The target was a GIY-YIG nuclease family protein from Alphaproteobacteria.

Target sequence: MNKDDRKAAITAYKERKPKAAIYAIRCTAADALWVGPTLNPDSVQNRIWFTLRFGNHPNRDLQQAWTAHGADAFAIETLELFEPDADRYLRDNQLKDRAAHWRSKLDARPV

Starting antibody Fv, numbered sequentially along each chain: VH: QVQLVQSGAEVKKPGASVKVSCKASGYTSTNYAIHWVRQAPGQGLEWMGYITPDKGKTKYAQNFQDRVTMTRDTSISTAYMELSRLRSDDTAVYYCARGIDEGPYTFFFAYWGQGTTVTVSS VL: DIVMSQSPSSLSASVGDRVTITCKSSQSILDDLLQDYRLAWYQQKPGKSPKLLIYWTVDRASGVPDRFSGSGSGTDFTLTISSLQPEDFATYYCQQDLKGTTFGQGTKLEIK

Structure prediction before any mutation:
Amino acid sequence: MNKDDRKAAITAYKERKPKAAIYAIRCTAADALWVGPTLNPDSVQNRIWFTLRFGNHPNRDLQQAWTAHGADAFAIETLELFEPDADRYLRDNQLKDRAAHWRSKLDARPV
Amino acid sequence: QVQLVQSGAEVKKPGASVKVSCKASGYTSTNYAIHWVRQAPGQGLEWMGYITPDKGKTKYAQNFQDRVTMTRDTSISTAYMELSRLRSDDTAVYYCARGIDEGPYTFFFAYWGQGTTVTVSS
Amino acid sequence: DIVMSQSPSSLSASVGDRVTITCKSSQSILDDLLQDYRLAWYQQKPGKSPKLLIYWTVDRASGVPDRFSGSGSGTDFTLTISSLQPEDFATYYCQQDLKGTTFGQGTKLEIK
Repeated sequence: MNKDDRKAAITAYKERKPKAAIYAIRCTAADALWVGPTLNPDSVQNRIWFTLRFGNHPNRDLQQAWTAHGADAFAIETLELFEPDADRYLRDNQLKDRAAHWRSKLDARPV
Repeated sequence: QVQLVQSGAEVKKPGASVKVSCKASGYTSTNYAIHWVRQAPGQGLEWMGYITPDKGKTKYAQNFQDRVTMTRDTSISTAYMELSRLRSDDTAVYYCARGIDEGPYTFFFAYWGQGTTVTVSS
Repeated sequence: DIVMSQSPSSLSASVGDRVTITCKSSQSILDDLLQDYRLAWYQQKPGKSPKLLIYWTVDRASGVPDRFSGSGSGTDFTLTISSLQPEDFATYYCQQDLKGTTFGQGTKLEIK
């Protein structure tokens, strides 16, 4: 990456718009699917995997599947990206509604 | 680089109003809410409310609901907090603040103005 | 409102000490939607604005030294400074942002 590319990347990062996502976690060994929302789509996998590896994810169903089958049986994918509302309470409803839509569509569990 | 720059110190009498400004720079100001937090001398932090710059939606802490008004001027990237019917216990440093870069959704304040001292004395 | 209670209210420590400050919430601050605890820690020096140290219970803010760490779950949270430095003498606040936002009353850390 040359100097001009590095400067352009720094500028784009500073001006970036916030993003939200609906993601799916799949455990192929258990034939299981969990759907949840995130306000940090770029970091959500790392944070969830870290918590599961440490052994204290709040969702017991997900944690038990991870403990039984290990990281290699798990994958995560983005179902939808969107711009969250700057008002926290409108945004929380937005996240809830979009996650519920995908859970219904995919017959998935909540995260 | 994200900066929040506030208007200067104010001295007021009881019963007056004060309006503090907060000018935002170094980011797209319409993407993030601006919060107001105050701190009385020797005391802790007290959240007052927020305004969203793009739509002007406000939420006020219950203790301030009937005395605070938050506004903004998106053309100059500036938010305002006005506190009316001032009392001596409104003497405090008033901060504007913005959430972490990972989105406007949290009240985890990564960026703070320098503070505006408001003194209410008779 | 969710009340955040810190302990101790003040403590004295020496450079190099390990320091632990606790914060207890009046109810769980788990965000059921995001499945994470909505807890942050701030440092404030006299005459200065607060500085975010930790958010989401365990995440260090940019530029915060790794001697600062957070932990906890449910209603019980801790900030740990593993080896106290001269610049760490300050007041520390915890914060929840699940329902509105409220701060703990502060813990003043003084040089012994």

All structures and binding effects here are computed estimates that would need confirming by experiment.

## Step 1: CDR-H3 and CDR-L1

VH E102Q with VL L33M likely disfavored complex formation strongly. VH Glu102 had rested against target Asn40, and VL Leu33 against target Pro37, Leu95 and Lys96. The variant could not be placed reliably, so the costs of the lost charge and the more flexible methionine could not be separated. The starting design was kept.

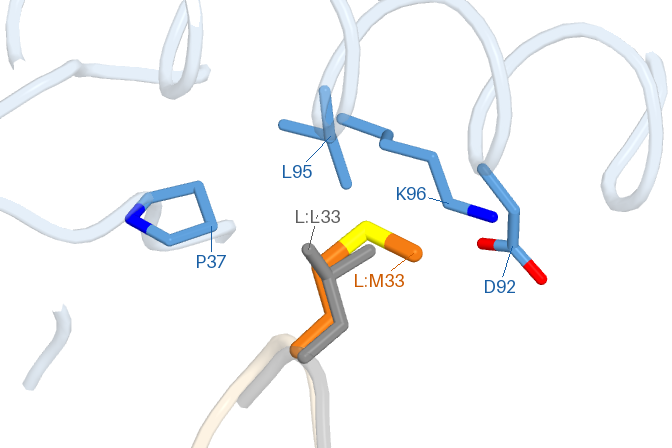
VL L33M, old side chain gray and new orange, with target Pro37, Asp92, Leu95 and Lys96 in blue. Only one of the repeated predictions is pictured each time, with dashes for its possible hydrogen bonds; the description keeps to bonds found in a majority of the models.

## Step 2: CDR-H3, CDR-L1 and CDR-L3

VH Y105W with VL L33F/D97E was a large predicted loss for binding. VH Tyr105 had packed against target Leu39 and Arg91, and VL Asp97 had hydrogen-bonded through its backbone to target Arg88. Every replacement was bigger, suggesting crowding, but no dependable pose emerged to check this.

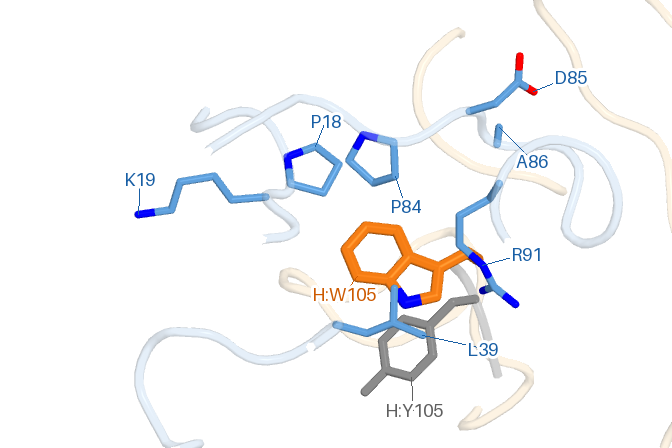
VH Y105W with target Pro18, Leu39, Ala86 and Arg91.

## Step 3: CDR-H3

The VH P104D/Y105N variant's engagement with the target likely intensified. VH Asp104 traded proline's contact with target Pro18 for a hydrogen bond to target Asn40. VH Asn105 gave up target Leu39 but packed against and hydrogen-bonded with target Ala86 and Arg91, while VH Phe107 reached target Tyr89. The added polar contacts plausibly outweighed the lost packing. Both edits were carried forward.

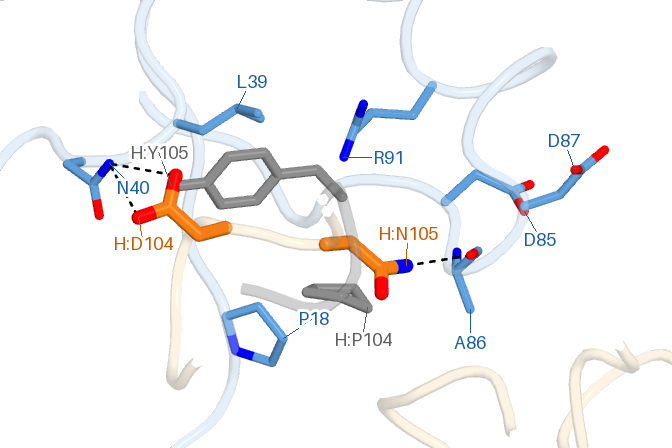
VH P104D/Y105N with target Pro18, Asn40, Ala86 and Arg91.

## Step 4: CDR-H3, CDR-L2 and CDR-L3

For binding to the target, VH T106Q with VL V58E/D97R was predicted to be highly detrimental. In the best design so far, VH Thr106 and VL Val58 only grazed the target, whereas VL Asp97 formed a salt bridge with target Arg88. Reversing that charge may have caused repulsion, though the variant's placement was uncertain.

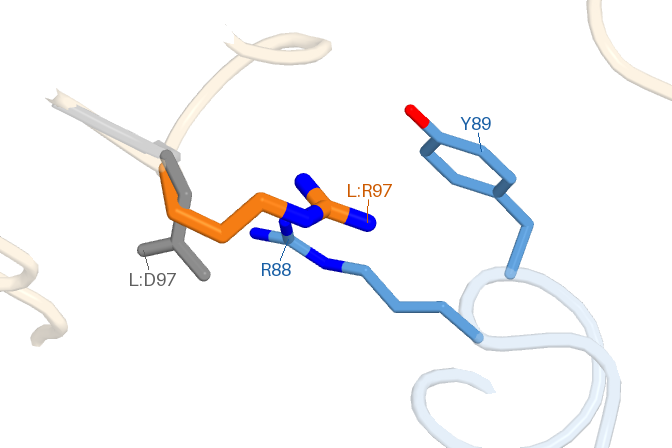
VL D97R, laid onto the earlier pose, with target Arg88 and Tyr89.

## Step 5: CDR-H2

VH T52Y/K57M likely disfavored complex formation. VH Tyr52 kept threonine's contact with target Ala86 but not Asp87, and VH position 57 moved from target Leu90 to Asp87. The hydrogen bond from VH Tyr50 to target Asp87 and the salt bridge from VH Lys55 to target Asp85 disappeared. This acidic target loop probably suited the original polar arrangement better.

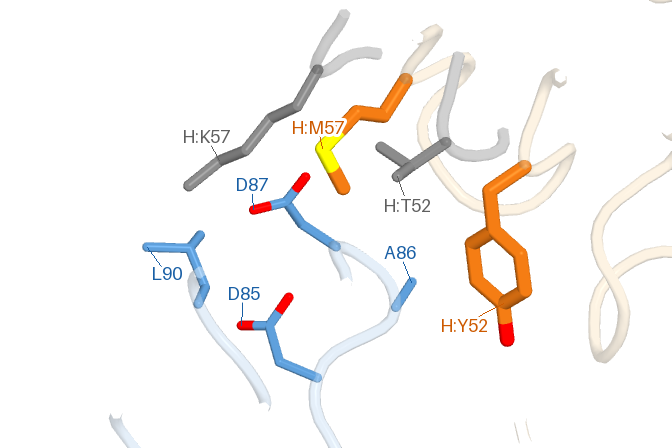
VH T52Y/K57M with target Asp85, Ala86, Asp87 and Leu90.

## Step 6: The VL loops

VL R38D/W56Y/G100V was modelled as roughly binding-neutral and was not kept. VL Asp38 removed a positive charge near target Arg88 but, like VL Val100, found no steady partner. VL Tyr56 still lay against target Arg47, while its hydrogen bonding switched to target Asn40. Elsewhere, VH Tyr50 lost target Asp87 and Tyr89, so gains and losses may have cancelled.

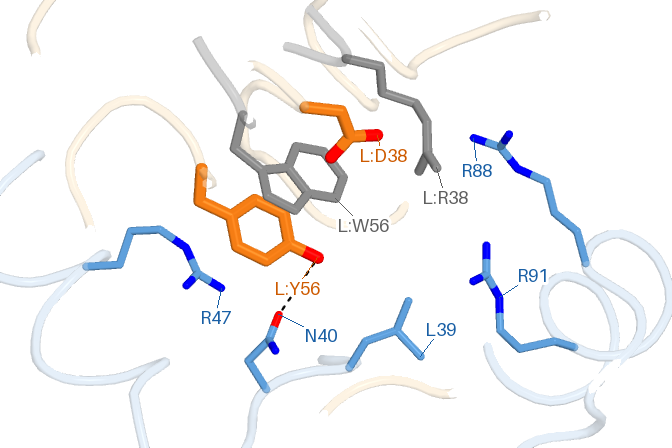
VL R38D/W56Y with target Asn40, Arg47, Arg88 and Arg91.

## Step 7: CDR-H1, CDR-H3 and CDR-L3

With VH A33I/D101R and VL L98D, engagement with the target likely faded sharply. VH Asp101 had formed a salt bridge with target Arg16 and a hydrogen bond with target Tyr13, and the VL Leu98 backbone had bonded to target Arg88. Setting arginine against arginine was a plausible cause, but no trustworthy complex resulted.

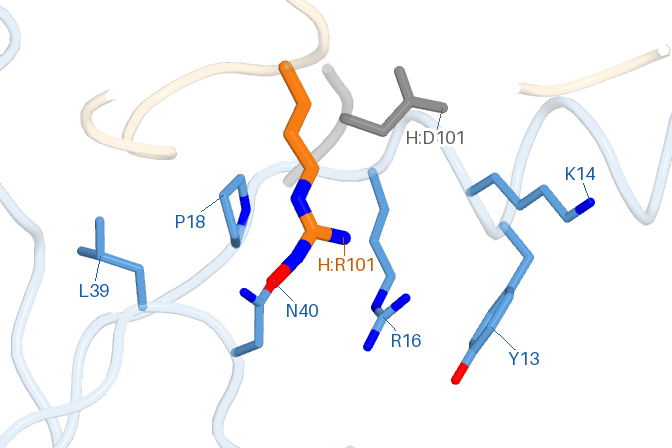
VH D101R with target Tyr13, Lys14 and Arg16.

## Step 8: CDR-H3 and CDR-L1

For predicted binding, VH E102V with VL L34P/R38E was very detrimental. VH Glu102 had made only glancing contact, VL Leu34 had leaned on target Pro37, and VL Arg38 had sat near target Arg88. The new contacts were unresolved. Proline may have distorted CDR-L1 enough to outweigh any benefit from the charge reversal.

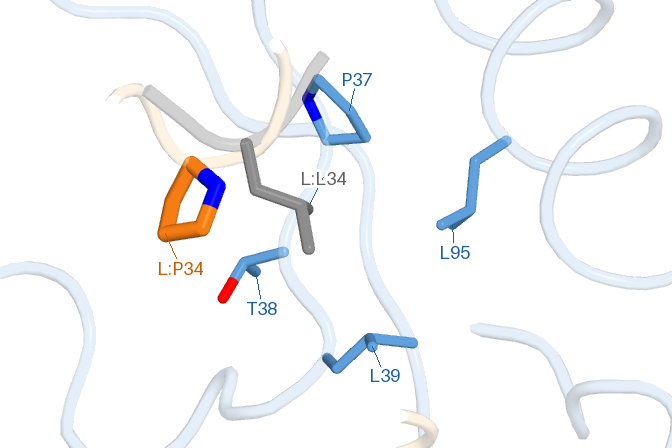
VL L34P, laid onto the earlier pose, with target Pro37, Thr38, Leu39 and Leu95.

## Step 9: CDR-H3 and CDR-L3

VH G103M with VL G100W likely disfavored complex formation by a wide margin. Both glycines had brushed the target, yet neither bulky replacement made lasting contact. The pose shifted, separating VH Asn31 from target Pro18 and VH Tyr50 from target Asp87. One or both loops may have needed glycine's small size or flexibility.

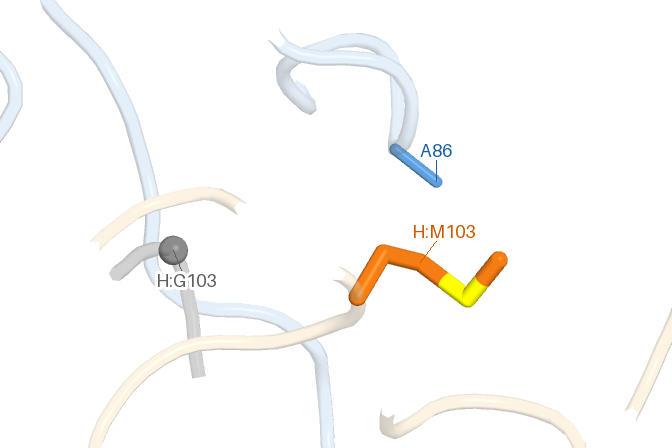
VH G103M with target Ala86, the old binder laid onto the new pose.

## Step 10: CDR-H3 and CDR-L1

VH E102L/N105Y with VL Q35M was a large predicted gain for binding. In a shifted pose, VH Leu102 settled against target Ala86, previously the partner of VH Asn105. The restored VH Tyr105 packed against target Leu39, Arg88 and Arg91 and hydrogen-bonded to target Asp92. VL Met35 extended glutamine's contact with target Val111 to target Pro58 and Asn59.

New salt bridges joined VH Lys57 to target Asp87 and VH Asp101 to target Arg91. However, target Asp87 lost VH Tyr50 and lay near the like-charged VH Asp104. Broader nonpolar packing and the new ion pairs probably dominated, though no single edit could be credited. This became the best design so far.

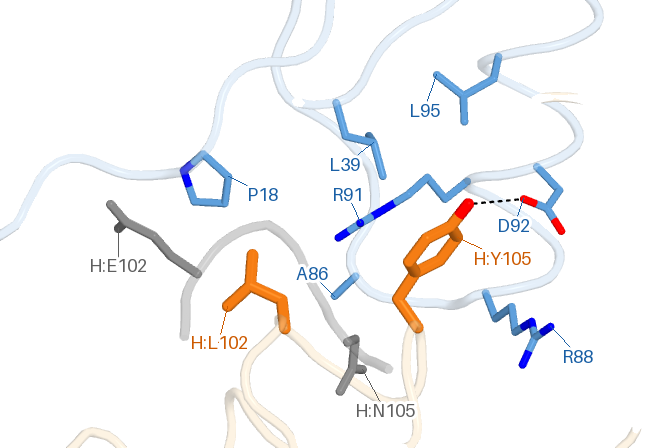
VH E102L/N105Y with target Leu39, Ala86, Arg88, Arg91 and Asp92, the old binder laid onto the new pose.

## Step 11: CDR-H3 and CDR-L1

With VH D104R/Y105Q and VL L33H, target engagement likely faded greatly. VH Asp104 had hydrogen-bonded to the backbone of target Arg88, while VH Tyr105 and VL Leu33 had covered the target helix bearing Arg91 and Leu95. No reliable pose remained. Arginine might have complemented target Asp87, but the polar glutamine and histidine probably sacrificed packing.

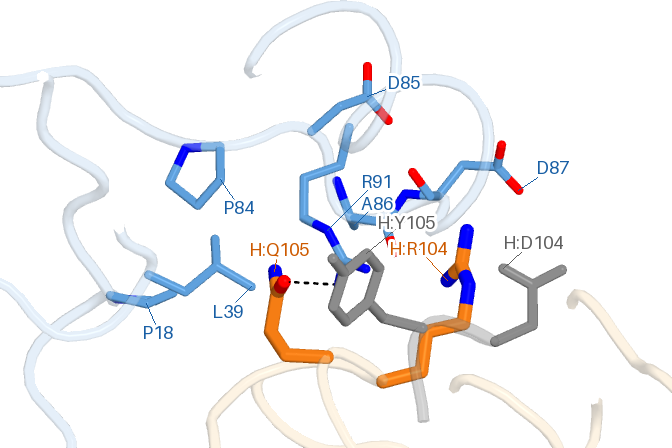
VH D104R/Y105Q with target Leu39, Asp85, Asp87 and Arg91.

## Step 12: CDR-L1 and CDR-L3

For binding to the target, VL L33D/D97N was computed to be severely detrimental. VL Asp97 had by now only skimmed target Arg88, but VL Leu33 had nestled among target Pro37, Asp92, Leu95 and Lys96. A carboxylate probably fitted poorly in a largely nonpolar site beside another acid, although the new geometry was undetermined.

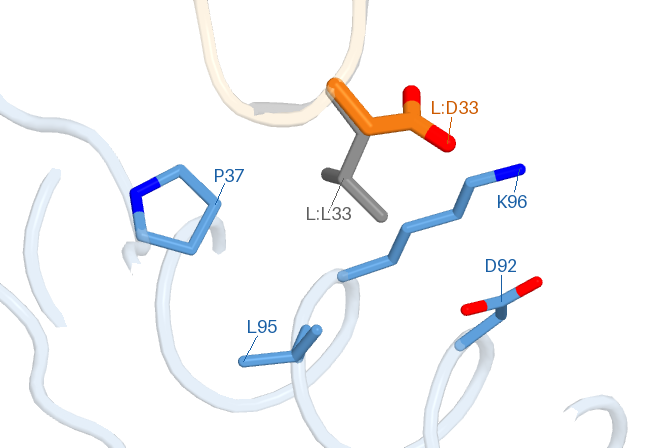
VL L33D with target Pro37, Asp92, Leu95 and Lys96.

## Step 13: CDR-H3, CDR-L1 and CDR-L2

VH F107A with VL L30P/W56Y likely disfavored complex formation heavily. VL Leu30 had packed against target Pro58, while VH Phe107 and VL Trp56 made marginal contacts. The variant found no convincing pose. Since VL W56Y had appeared in a neutral combination, loop disruption by the alanine or proline seemed the likelier cause.

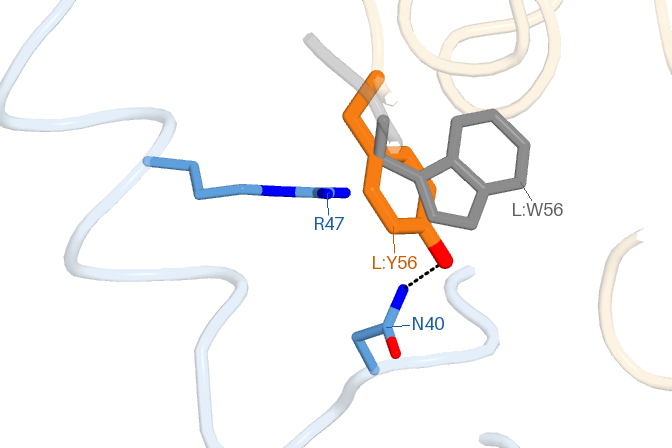
VL W56Y with target Asn40 and Arg47.

## Step 14: CDR-H3

VH L102I/D104V/Y105T was a major loss for modelled binding. VH Ile102 left target Ala86, and VH Val104 touched target Arg91 but lacked aspartate's hydrogen bond. VH Thr105 kept target Arg88 and Arg91 but missed Leu39 and Asp92. The pose moved and VH Asp101 lost its salt bridge, suggesting that the beta-branched residues reshaped the loop.

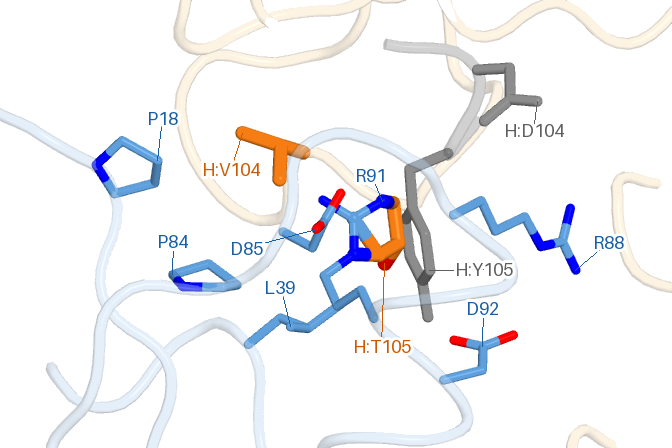
VH D104V/Y105T with target Leu39, Arg88, Arg91 and Asp92.

## Step 15: CDR-H3

The VH I100L/F107L variant's engagement with the target likely faded markedly. Before and after, VH position 100 had no stable contact and VH position 107 only grazed target Arg88. VH Leu102 lost target Ala86, but other contacts formed, including VL Val58 with target Arg47. The contacts did not explain so large a drop.

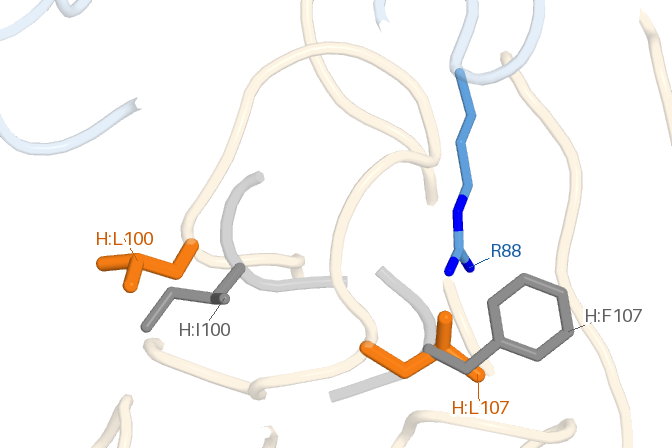
VH I100L/F107L with target Arg88.

## Step 16: CDR-L1 and CDR-L2

For predicted binding, VL M35Q/R38E/V58F was strongly detrimental. VL Glu38 replaced a like-charge approach to target Arg88 with a salt bridge, and VL Phe58 packed against target Arg47 and Phe50. However, VL Gln35 retained only target Val111, and the shifted pose broke the VH Asp101 salt bridge and VH Leu102 packing. The local gains apparently could not repay those losses.

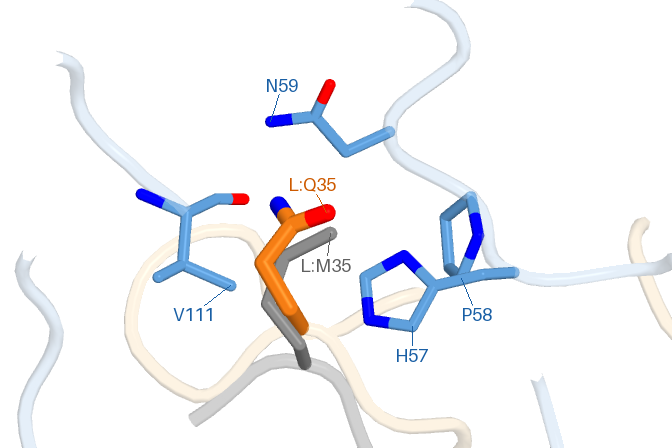
VL M35Q with target His57, Pro58, Asn59 and Val111.

## Step 17: CDR-H2 and CDR-H3

VH K57R/D101Q/G103M likely disfavored complex formation greatly. VH Arg57 preserved the salt bridge to target Asp87, but neutral VH Gln101 lost the one to target Arg91. VH Met103 gained packing against target Lys17, Pro18 and Ala86, while VH Leu102 and Asp104 lost their contacts. The missing charge and displaced neighbors may both have contributed.

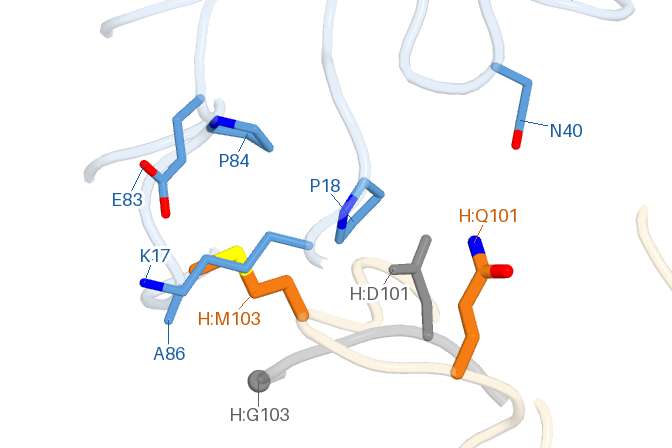
VH D101Q/G103M with target Lys17, Pro18, Asn40 and Ala86, the old binder laid onto the new pose.

## Final design

The best design came from step 10, with predicted binding far better than the start. It carried VH E102L/P104D and VL Q35M, VH position 105 having returned to tyrosine.

Final sequence: VH: QVQLVQSGAEVKKPGASVKVSCKASGYTSTNYAIHWVRQAPGQGLEWMGYITPDKGKTKYAQNFQDRVTMTRDTSISTAYMELSRLRSDDTAVYYCARGIDLGDYTFFFAYWGQGTTVTVSS VL: DIVMSQSPSSLSASVGDRVTITCKSSQSILDDLLMDYRLAWYQQKPGKSPKLLIYWTVDRASGVPDRFSGSGSGTDFTLTISSLQPEDFATYYCQQDLKGTTFGQGTKLEIK

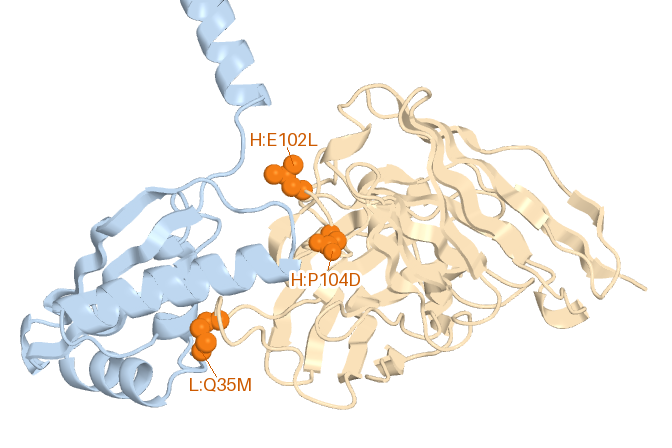
The final complex, target pale blue and binder pale orange, with side chains that differ from the start as orange spheres.

## What the target wanted

The predictions favored nonpolar packing flanked by salt bridges. In CDR-L1, that meant leucines at VL 30, 33 and 34 and methionine at VL 35, together covering target Pro37, Leu39, Pro58, Leu95 and Val111. In CDR-H3, it meant VH Leu102 against target Ala86, VH Asp104 bonding to the target Arg88 backbone, and VH Tyr105 lying along target Arg88 and Arg91 to reach Asp92, although asparagine had served in the earlier pose. The favored charges were acids at VH 101 for target Arg91 and at VL 36 and 59 for target Arg47, with a base at VH 57 for target Asp87.

Because edits always came in groups, the warnings were inferences. The predictions argued against replacing VL Leu33 or VH Asp101 and Phe107, enlarging VH Gly103, putting proline into CDR-L1, or adding a local contact at the expense of the CDR-H3 network.